# Antibody changes at the surface of an AlpA regulator

The target is an AlpA family transcriptional regulator from Comamonas, possibly one domain of it.

Target sequence: MCNLMIENMMKNSISPEDRFLRLPEVLERLTVSRSSFYAGMKTGIFPAPKKLGARTSVWLDSEITEFIRSFYQSK

Starting antibody Fv: VH: EVQLQQFGAELVKPGASVKISCKASGYISTYDLIDWVKQSHGKSLEWIGDILPADGETVYNQKFKGKATLTVDKSSSTAYMELRSLTSEDTAIYYCARENDRGMDHWGQGTSVTVSS VL: DIVMTQSPSSLSVSAGEKVTMSCKSSQSLLSLLLSKNYLAWYQQKPGQPPKLLISGGSTRASGVPDRFTGSGSGTDFTLTISSVQAEDLAVYYCQNYFKGPYTFGAGTKLELK

This is the structural model for those sequences.
């Protein structure tokens, strides 16, 4: 296995069935207000966005799903 | 302590535009929002929209899209609302407020806009 | 849009009396994730901007006297003033701050006899 192959596997941690979410859909999924979500990102409670190079903030669908699962498990 | 400074009155003619300001002082987090609220005389409060000063991102009440434009000048810590194509229905007091996860916890004194011929 | 319905529209009471007023939303304001109601109460005295009294349905804002109590959850909320004082003359508004557009009730006006 060459280093390029390993690097591509690491870069492609995203499943082909996954999709990016913008903030409005994230808020709907989490059922929180925008100001609560901002407060939670500041304190580290909510996951930070990924940047798509153009200053566009996105979250992976699977990332938000896993956050919701782990949040309810910890309650 | 957070303070929001607004100036008291604007008298304008129908069809004109007006740009009103909201100067913030004190600590405001990069995730705090500046909201704008309309109150017509003897009536309830209407939310116009908000702006995130950190990046200028806006969310509008659909009722006010096309009427209001929200902007921010970060260097002067001042938020602005421009109202265009004024009619008598735009006569009101316009408040700015700081929003965080607890709600709109600091309000400006309001700017009275009167639209008359 | 979430419709906020306040009742009664006005109250006239004597100083020292207990007052309750109601706020109902057309949709739940409860975030189950955060166990938080996105309902705020504001006090507006004549000639003044609104002042935040209660956030989250029940949490008093800084500097708000103990006589102000918010209660309720989901769609039904109550503001209680345990012993009304002269400085409590105001209109009281409830507000949805859960989803856009944020919406306010029509207000309950508190007057002293």
């Amino acid at each position: 296995m060459c280093n390029l192959m390993i690097e591509n596997m690491m870069k492609n941690s995203i499943s082909p069935e996954d999709r990016f979410l913008r903030l409005p859909e994230v808020l709907e999924r989490l059922t929180v207000s925008r100001s609560s979500f901002y407060a939670g990102m500041k304190t580290g409670i909510f996951p930070a966005p990924k940047k798509l190079g153009a200053r566009t903030s996105v979250w992976l669908d699977s990332e938000i799903t896993e956050f919701i699962r782990s949040f309810y498990q910890s309650k | 302590e957070v303070q929001l400074q607004q100036f008291g009155a604007e008298l304008v003619k129908p069809g004109a535009s007006v740009k009103i300001s909201c100067k913030a002082s004190g600590y405001i987090s990069t995730y705090d929002l500046i909201d704008w609220v309309k109150q017509s005389h003897g009536k309830s409060l209407e939310w116009i929209g908000d702006i995130l000063p950190a990046d200028g991102e806006t969310v509008y009440n659909q009722k006010f899209k096309g009427k209001a434009t929200l902007t921010v000048d970060k260097s002067s810590s001042t938020a602005y609302m421009e109202l265009r194509s004024l009619t008598s229905e735009d006569t009101a007091i316009y408040y700015c407020a700081r929003e965080n996860d607890r709600g709109m916890d600091h309000w400006g004194q309001g700017t009275s806009v009167t639209v008359s011929s | 849009d979430i419709v906020m319905t306040q009742s009664p529209s006005s109250l006239s009471v004597s100083a020292g009396e207990k007052v309750t007023m109601s706020c109902k939303s057309s949709q739940s304001l409860l975030s189950l994730l955060l166990s938080k109601n996105y309902l705020a109460w504001y006090q507006q005295k004549p000639g003044q901007p609104p002042k935040l009294l209660i956030s989250g349905g029940s949490t008093r804002a800084s500097g708000v006297p103990d006589r102000f109590t918010g209660s309720g959850s989901g769609t039904d909320f109550t503001l209680t003033i345990s012993s009304v004082q002269a400085e409590d003359l105001a209109v009281y508004y409830c507000q949805n701050y859960f989803k856009g557009p944020y919406t306010f009730g029509a207000g309950t006006k508190l007057e002293l006899k």

The site spans helical residues, including Glu28, Arg34, Tyr38, Lys42 and Phe71, and loop residues, including Thr31, Val32 and Phe46. Antibody numbering is sequential along each chain. All structures and binding effects here are computed, not measured. Each design modifies the parent, the best design so far.

## Heavy-chain Y31D, light-chain Y38G+F98Y

Problem: Do these changes favour or disfavour predicted binding?

Solution: They disfavour it. No reliable complex emerges. In the parent, heavy-chain Tyr31 lies against target Tyr38, Met41 and Lys42, and light-chain Phe98 against target Thr31 and Val32. Light-chain Tyr38 hydrogen-bonds to target Ser33 and Ser36, which glycine's missing side chain cannot do.

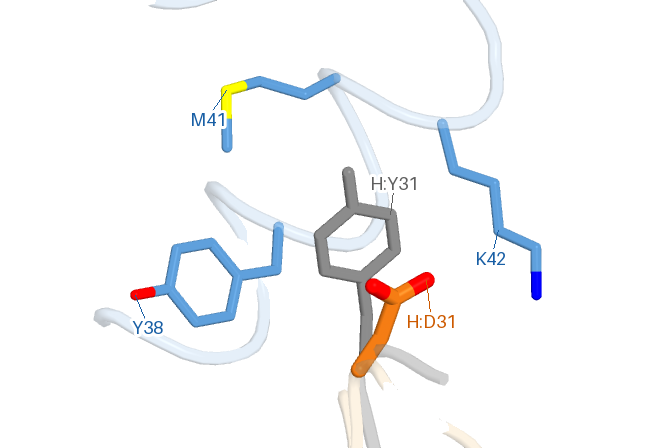
Heavy-chain Y31D near target Tyr38, Met41 and Lys42, with the old side chain gray, the new orange and the target blue. Throughout, dashed lines are the polar contacts of just the one model drawn; the description keeps to bonds found in a majority of the models.

## Heavy-chain D101F, light-chain L33W+F98N

Problem: Does predicted binding go up, go down or stay flat?

Solution: Down, sharply. The model finds no dependable placement. The parent's light-chain Leu33, in CDR-L1, nestles against target Leu30, Phe46 and Phe71, where tryptophan may be too bulky, though the other changes could contribute.

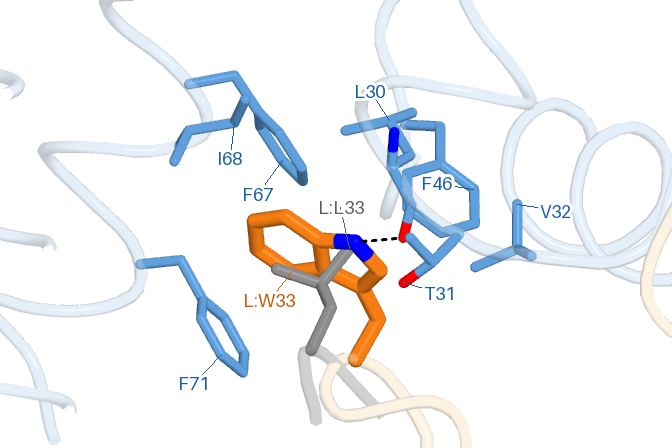
Light-chain L33W near target Leu30, Phe46 and Phe71.

## Heavy-chain L33F+G56D, light-chain K99R

Problem: Do these changes tighten or loosen the modelled complex?

Solution: They tighten it, and this becomes the parent. In CDR-L3, light-chain Lys99 has no stable contact, whereas arginine's branched tip bridges to target Glu28 and hydrogen-bonds to the Leu27 and Val32 backbones, plausibly helping. Heavy-chain Phe33 keeps leucine's contacts with target Arg34 and Tyr38, while heavy-chain Asp56 stays unengaged. Heavy-chain Glu99 gains a salt bridge to target Arg34.

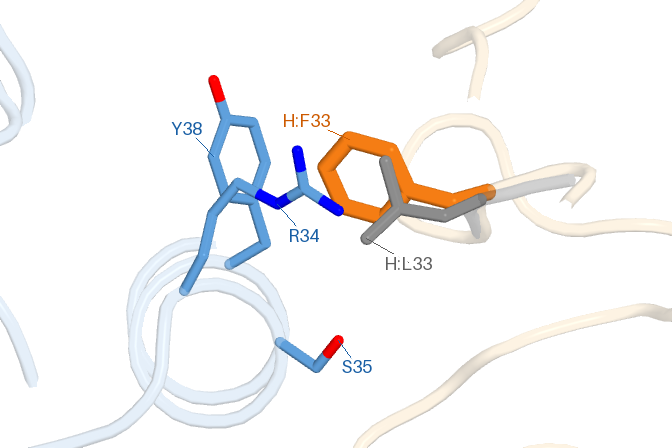
Heavy-chain L33F near target Arg34, Ser35 and Tyr38.

## Heavy-chain L52Y+D101E, light-chain K36M

Problem: If we make these changes, do we lose predicted affinity?

Solution: No, we gain it, and all three carry forward. Heavy-chain Tyr52, in CDR-H2, replaces leucine against target Tyr38, perhaps benefiting from aromatic contact. Lengthening heavy-chain residue 101 shifts its contact from target Ala39 to Ser36. Light-chain Met36 makes no lasting contact, but CDR-L1 adds hydrogen bonds to target Thr31.

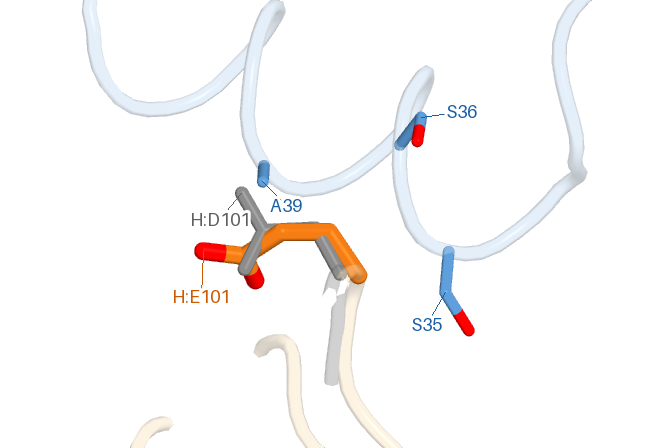
Heavy-chain D101E near target Ser35, Ser36 and Ala39.

## Light-chain L30H+L32Q+Y38Q

Problem: Does this variant lose or gain predicted affinity relative to the parent?

Solution: It loses a great deal. Light-chain Gln38 still hydrogen-bonds to target Ser33 and Ser36 but lacks tyrosine's packing against Val32 and Ser36, suggesting the ring matters. Light-chain Gln32 keeps its backbone bond to target Thr31, while light-chain His30 loses a marginal contact there.

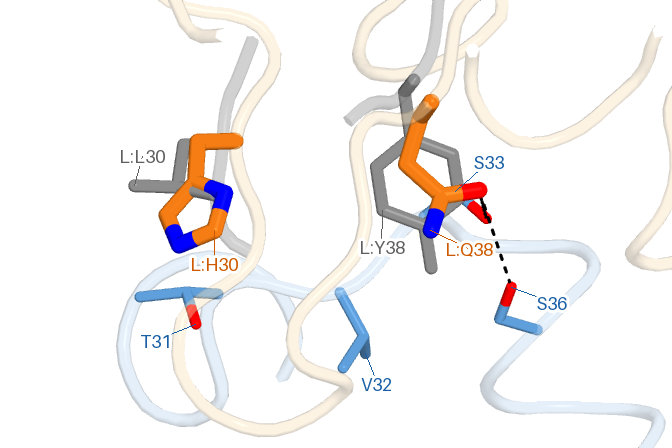
Light-chain Y38Q+L30H near target Thr31, Val32, Ser33 and Ser36.

## Heavy-chain Y31D+M104F, light-chain L33M

Problem: Does this combination favour or disfavour predicted binding?

Solution: It favours binding and becomes the parent. Flexible light-chain Met33 extends leucine's hydrophobic contacts to target Phe67, exchanging packing on Tyr72 for a hydrogen bond. Heavy-chain Asp31, in CDR-H1, gives up target Tyr38 but forms a salt bridge with Lys42, so Y31D is tolerated in this setting. Heavy-chain residue 104 remains unengaged.

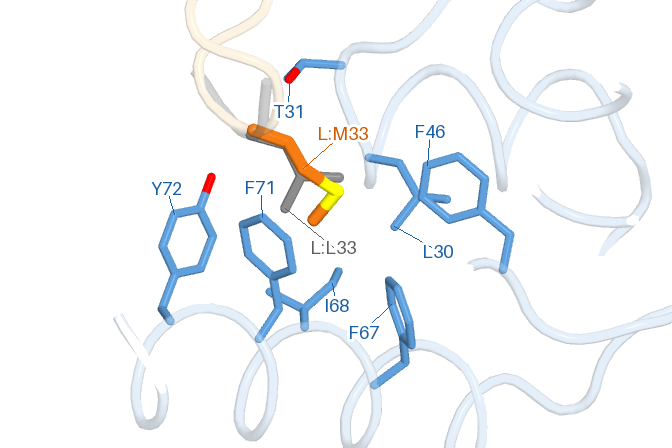
Light-chain L33M near target Leu30, Phe46, Phe67, Phe71 and Tyr72.

## Heavy-chain F33W, light-chain L34F+Y38M

Problem: Up, down or flat: how does predicted binding respond?

Solution: Down, by a lot. Light-chain Met38 loses tyrosine's hydrogen bonds to target Ser33 and Ser36, a likely cost. Heavy-chain Trp33 keeps the existing contacts, and light-chain Phe34 adds target Ser36 and Phe46, evidently without compensating.

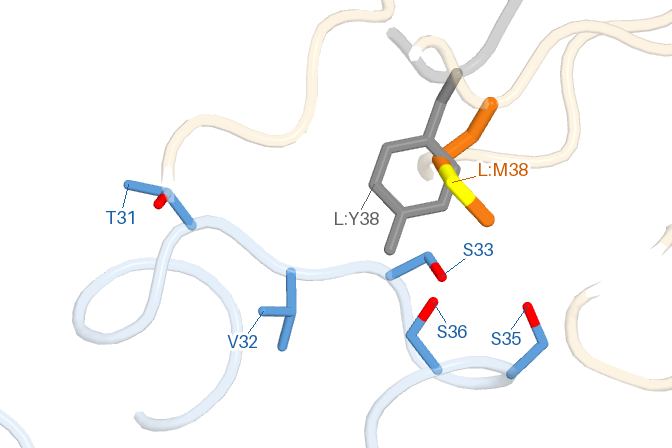
Light-chain Y38M near target Val32, Ser33 and Ser36.

## Heavy-chain N100Y, light-chain L32E+R99W

Problem: In the model, does the complex tighten or loosen?

Solution: It loosens greatly. Light-chain Trp99 still bonds to the target Val32 backbone but, being uncharged, cannot form arginine's salt bridge with Glu28. Heavy-chain Glu99 also loses its bridge to target Arg34. Heavy-chain Tyr100 only grazes the target, and light-chain Glu32 retains its backbone bond.

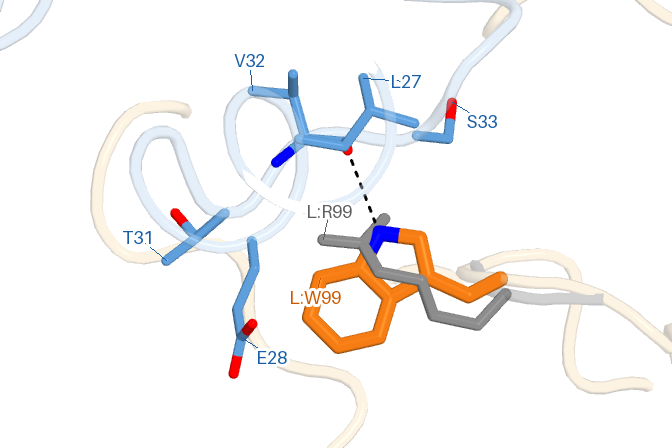
Light-chain R99W near target Leu27, Glu28 and Val32.

## Heavy-chain E99N+E101F, light-chain M33Q

Problem: Do these changes cost us predicted affinity?

Solution: Yes, it falls steeply. Polar light-chain Gln33 abandons target Val32, Phe46, Phe67 and Phe71. In CDR-H3, neutral heavy-chain Asn99 keeps the bond to target Ser35 but loses the Arg34 salt bridge. Both losses may outweigh the wider packing of heavy-chain Phe101.

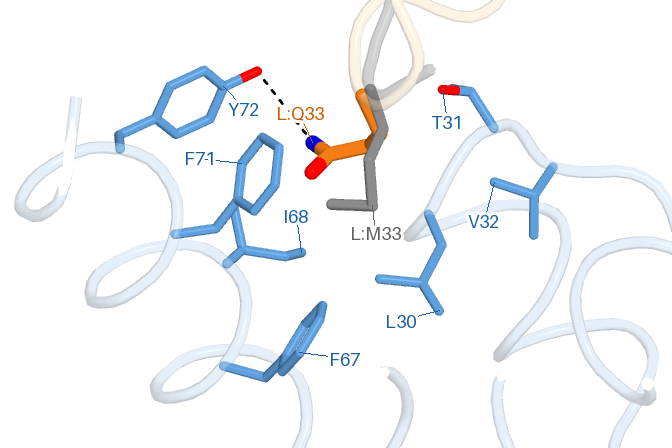
Light-chain M33Q near target Leu30, Val32, Phe67 and Phe71.

## Heavy-chain F33D+E57D+N100V

Problem: Is predicted affinity lost or gained against the parent?

Solution: Much is lost. Heavy-chain Asp33 trades ring packing on target Arg34 and Tyr38 for a salt bridge to Arg34, while heavy-chain Glu99 loses its own. The acids may be competing for one arginine. The other two changed residues remain peripheral.

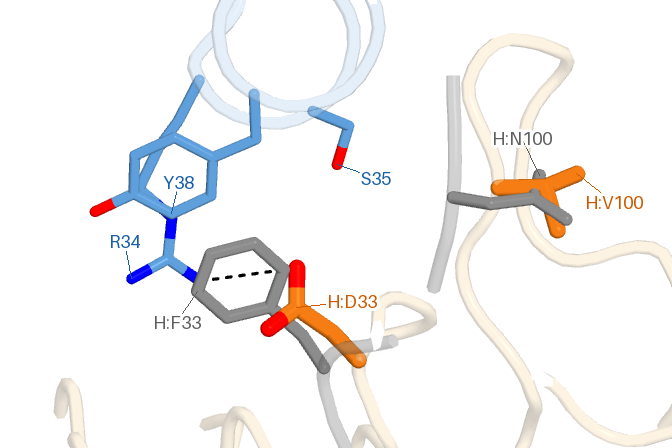
Heavy-chain F33D+N100V near target Arg34, Ser35 and Tyr38.

## Heavy-chain E57D, light-chain S31N+R99K

Problem: Is predicted binding favoured or disfavoured here?

Solution: It is strongly disfavoured, and no trustworthy complex results. Lysine preserves the charge at light-chain position 99 but may not reproduce arginine's hydrogen bonds. Replacing light-chain Ser31 could also disturb its bond to the target Thr31 backbone.

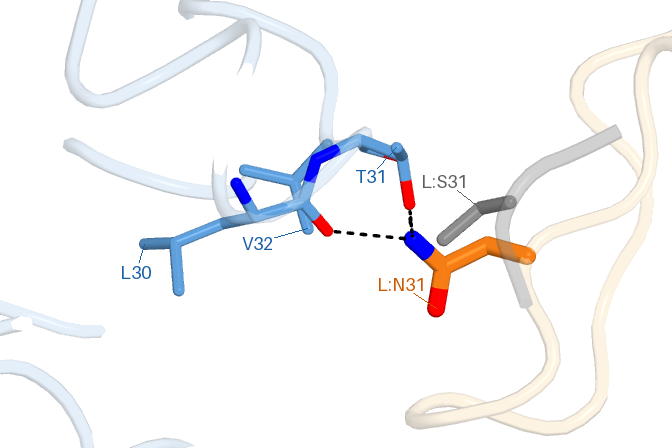
Light-chain S31N near target Leu30, Thr31 and Val32.

## Heavy-chain D50W+E99T, light-chain R99I

Problem: Is predicted binding up, down or flat?

Solution: Far down. The placement is too uncertain to read contacts. The changes remove both heavy-chain acids paired with target Arg34 and the light-chain arginine paired with target Glu28, so lost charge pairing is a plausible cause.

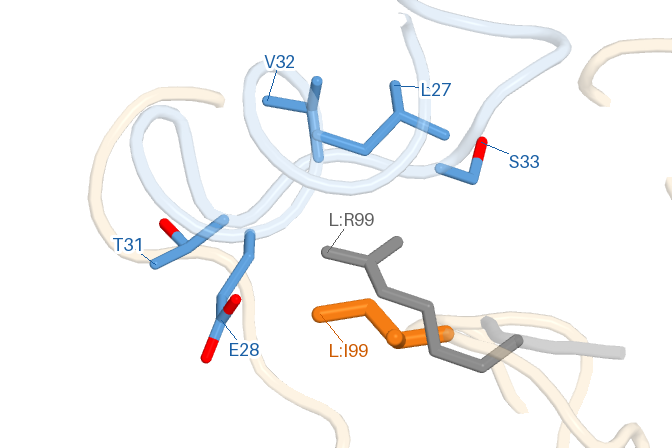
Light-chain R99I near target Leu27, Glu28 and Val32.

## Heavy-chain Y52V+V59W, light-chain M33Y

Problem: Does this variant make the modelled complex tighter or looser?

Solution: Much looser. Light-chain Tyr33 keeps most of methionine's contacts but loses target Leu30 and Tyr72, perhaps because a rigid ring fits less well. Heavy-chain Val52 still touches target Tyr38. Heavy-chain Trp59 presses against target Arg34, whose salt bridge to heavy-chain Glu99 disappears.

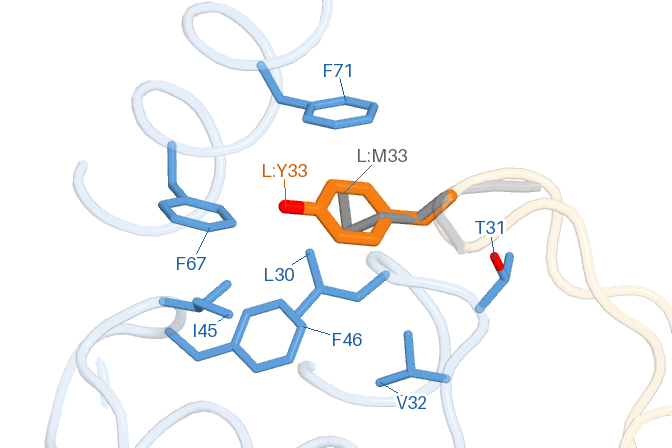
Light-chain M33Y near target Leu30, Phe46, Phe67 and Phe71.

## Heavy-chain D50N+Y52A+N100L

Problem: If we make these replacements, does predicted affinity drop?

Solution: Yes, it falls. Heavy-chain Asn50 offers target Arg34 a hydrogen bond instead of a salt bridge, and the heavy-chain Glu99 bridge also goes. Heavy-chain Ala52 hardly reaches target Tyr38, and heavy-chain Leu100 stays marginal. Lost charge and lost bulk may both matter.

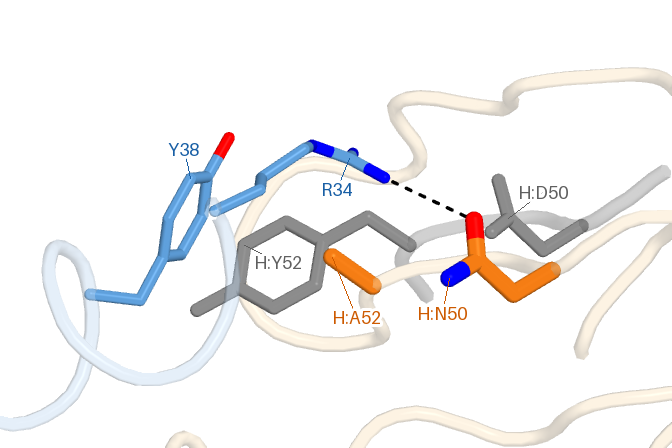
Heavy-chain Y52A+D50N near target Arg34 and Tyr38.

## Heavy-chain D31S, light-chain Y38A+F98L

Problem: Compared with the parent, does this design lose or gain predicted affinity?

Solution: It loses affinity. Each smaller side chain gives something up: heavy-chain Ser31 the salt bridge to target Lys42, light-chain Ala38 all stable contact, and light-chain Leu98 the packing against target Thr31. Their separate costs are unknown.

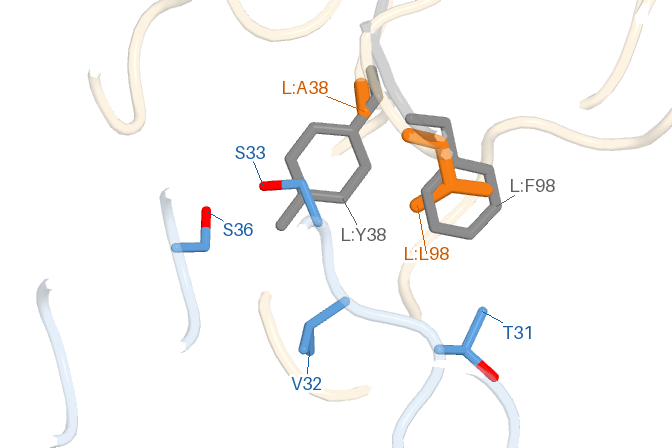
Light-chain F98L+Y38A near target Thr31, Val32, Ser33 and Ser36.

## Heavy-chain Y52L+E101D, light-chain R99D

Problem: Do these replacements favour or disfavour modelled binding?

Solution: They disfavour it heavily. Light-chain Asp99 loses all of arginine's contacts and may be repelled by target Glu28. The heavy-chain changes restore starting residues, which still touch the target, while CDR-L1 loses backbone bonds to target Thr31.

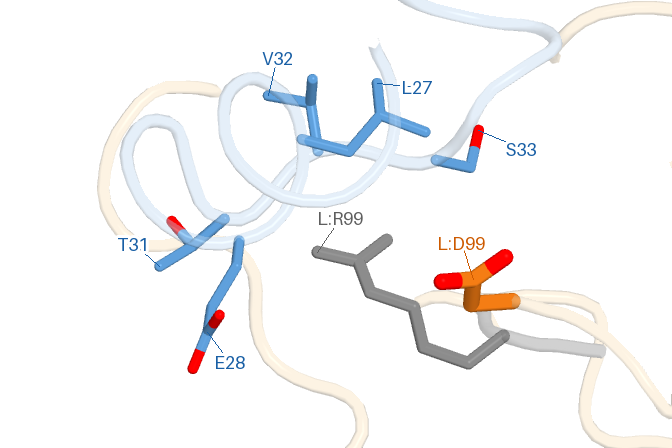
Light-chain R99D near target Leu27, Glu28 and Val32.

## Heavy-chain D50Q+Y52E, light-chain Y38L

Problem: Up, down or flat: where does predicted binding go?

Solution: Down, substantially. The model cannot place the antibody with confidence. The changes remove a charge partner of target Arg34, a ring against target Tyr38, and a hydroxyl suited to target Ser33 and Ser36. Any could contribute.

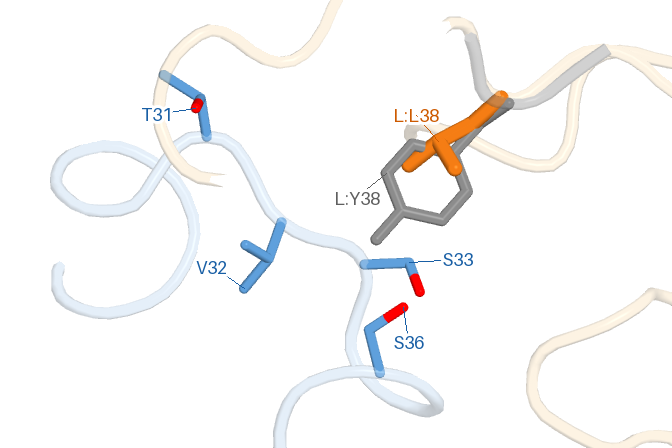
Light-chain Y38L, overlaid on the parent's pose, near target Val32, Ser33 and Ser36.

## What this target wants from a binder

The best design carries heavy-chain Y31D+L33F+L52Y+G56D+D101E+M104F and light-chain L33M+K36M+K99R. It is predicted to bind far better than the start, with a confidently modelled interface.

Its sequence: VH: EVQLQQFGAELVKPGASVKISCKASGYISTDDFIDWVKQSHGKSLEWIGDIYPADDETVYNQKFKGKATLTVDKSSSTAYMELRSLTSEDTAIYYCARENERGFDHWGQGTSVTVSS VL: DIVMTQSPSSLSVSAGEKVTMSCKSSQSLLSLMLSMNYLAWYQQKPGQPPKLLISGGSTRASGVPDRFTGSGSGTDFTLTISSVQAEDLAVYYCQNYFRGPYTFGAGTKLELK

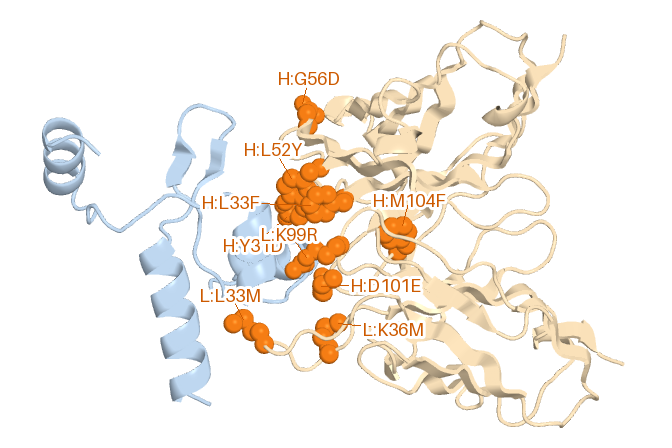
The whole final complex, target pale blue and antibody pale orange, with side chains that differ from the start as orange spheres.

Because changes come in groups, preferences at single positions are inferences. On the light chain, the predictions favour arginine at 99 for target Glu28 and nearby backbone, and a flexible hydrophobic residue at 33, preferably methionine, for target Leu30, Phe46, Phe67 and Phe71. They favour light-chain Tyr38, combining a ring with hydrogen bonds to target Ser33 and Ser36, and light-chain Phe98 against target Thr31 and Val32.

On the heavy chain, they favour acids at 50 and 99 for target Arg34, aspartate at 31 for target Lys42, and Phe33 and Tyr52 against target Tyr38.

They disfavour neutralising those salt bridges, adding another acid at heavy-chain 33, replacing light-chain Tyr38 or Arg99, and putting an aromatic ring or polar amide at light-chain 33.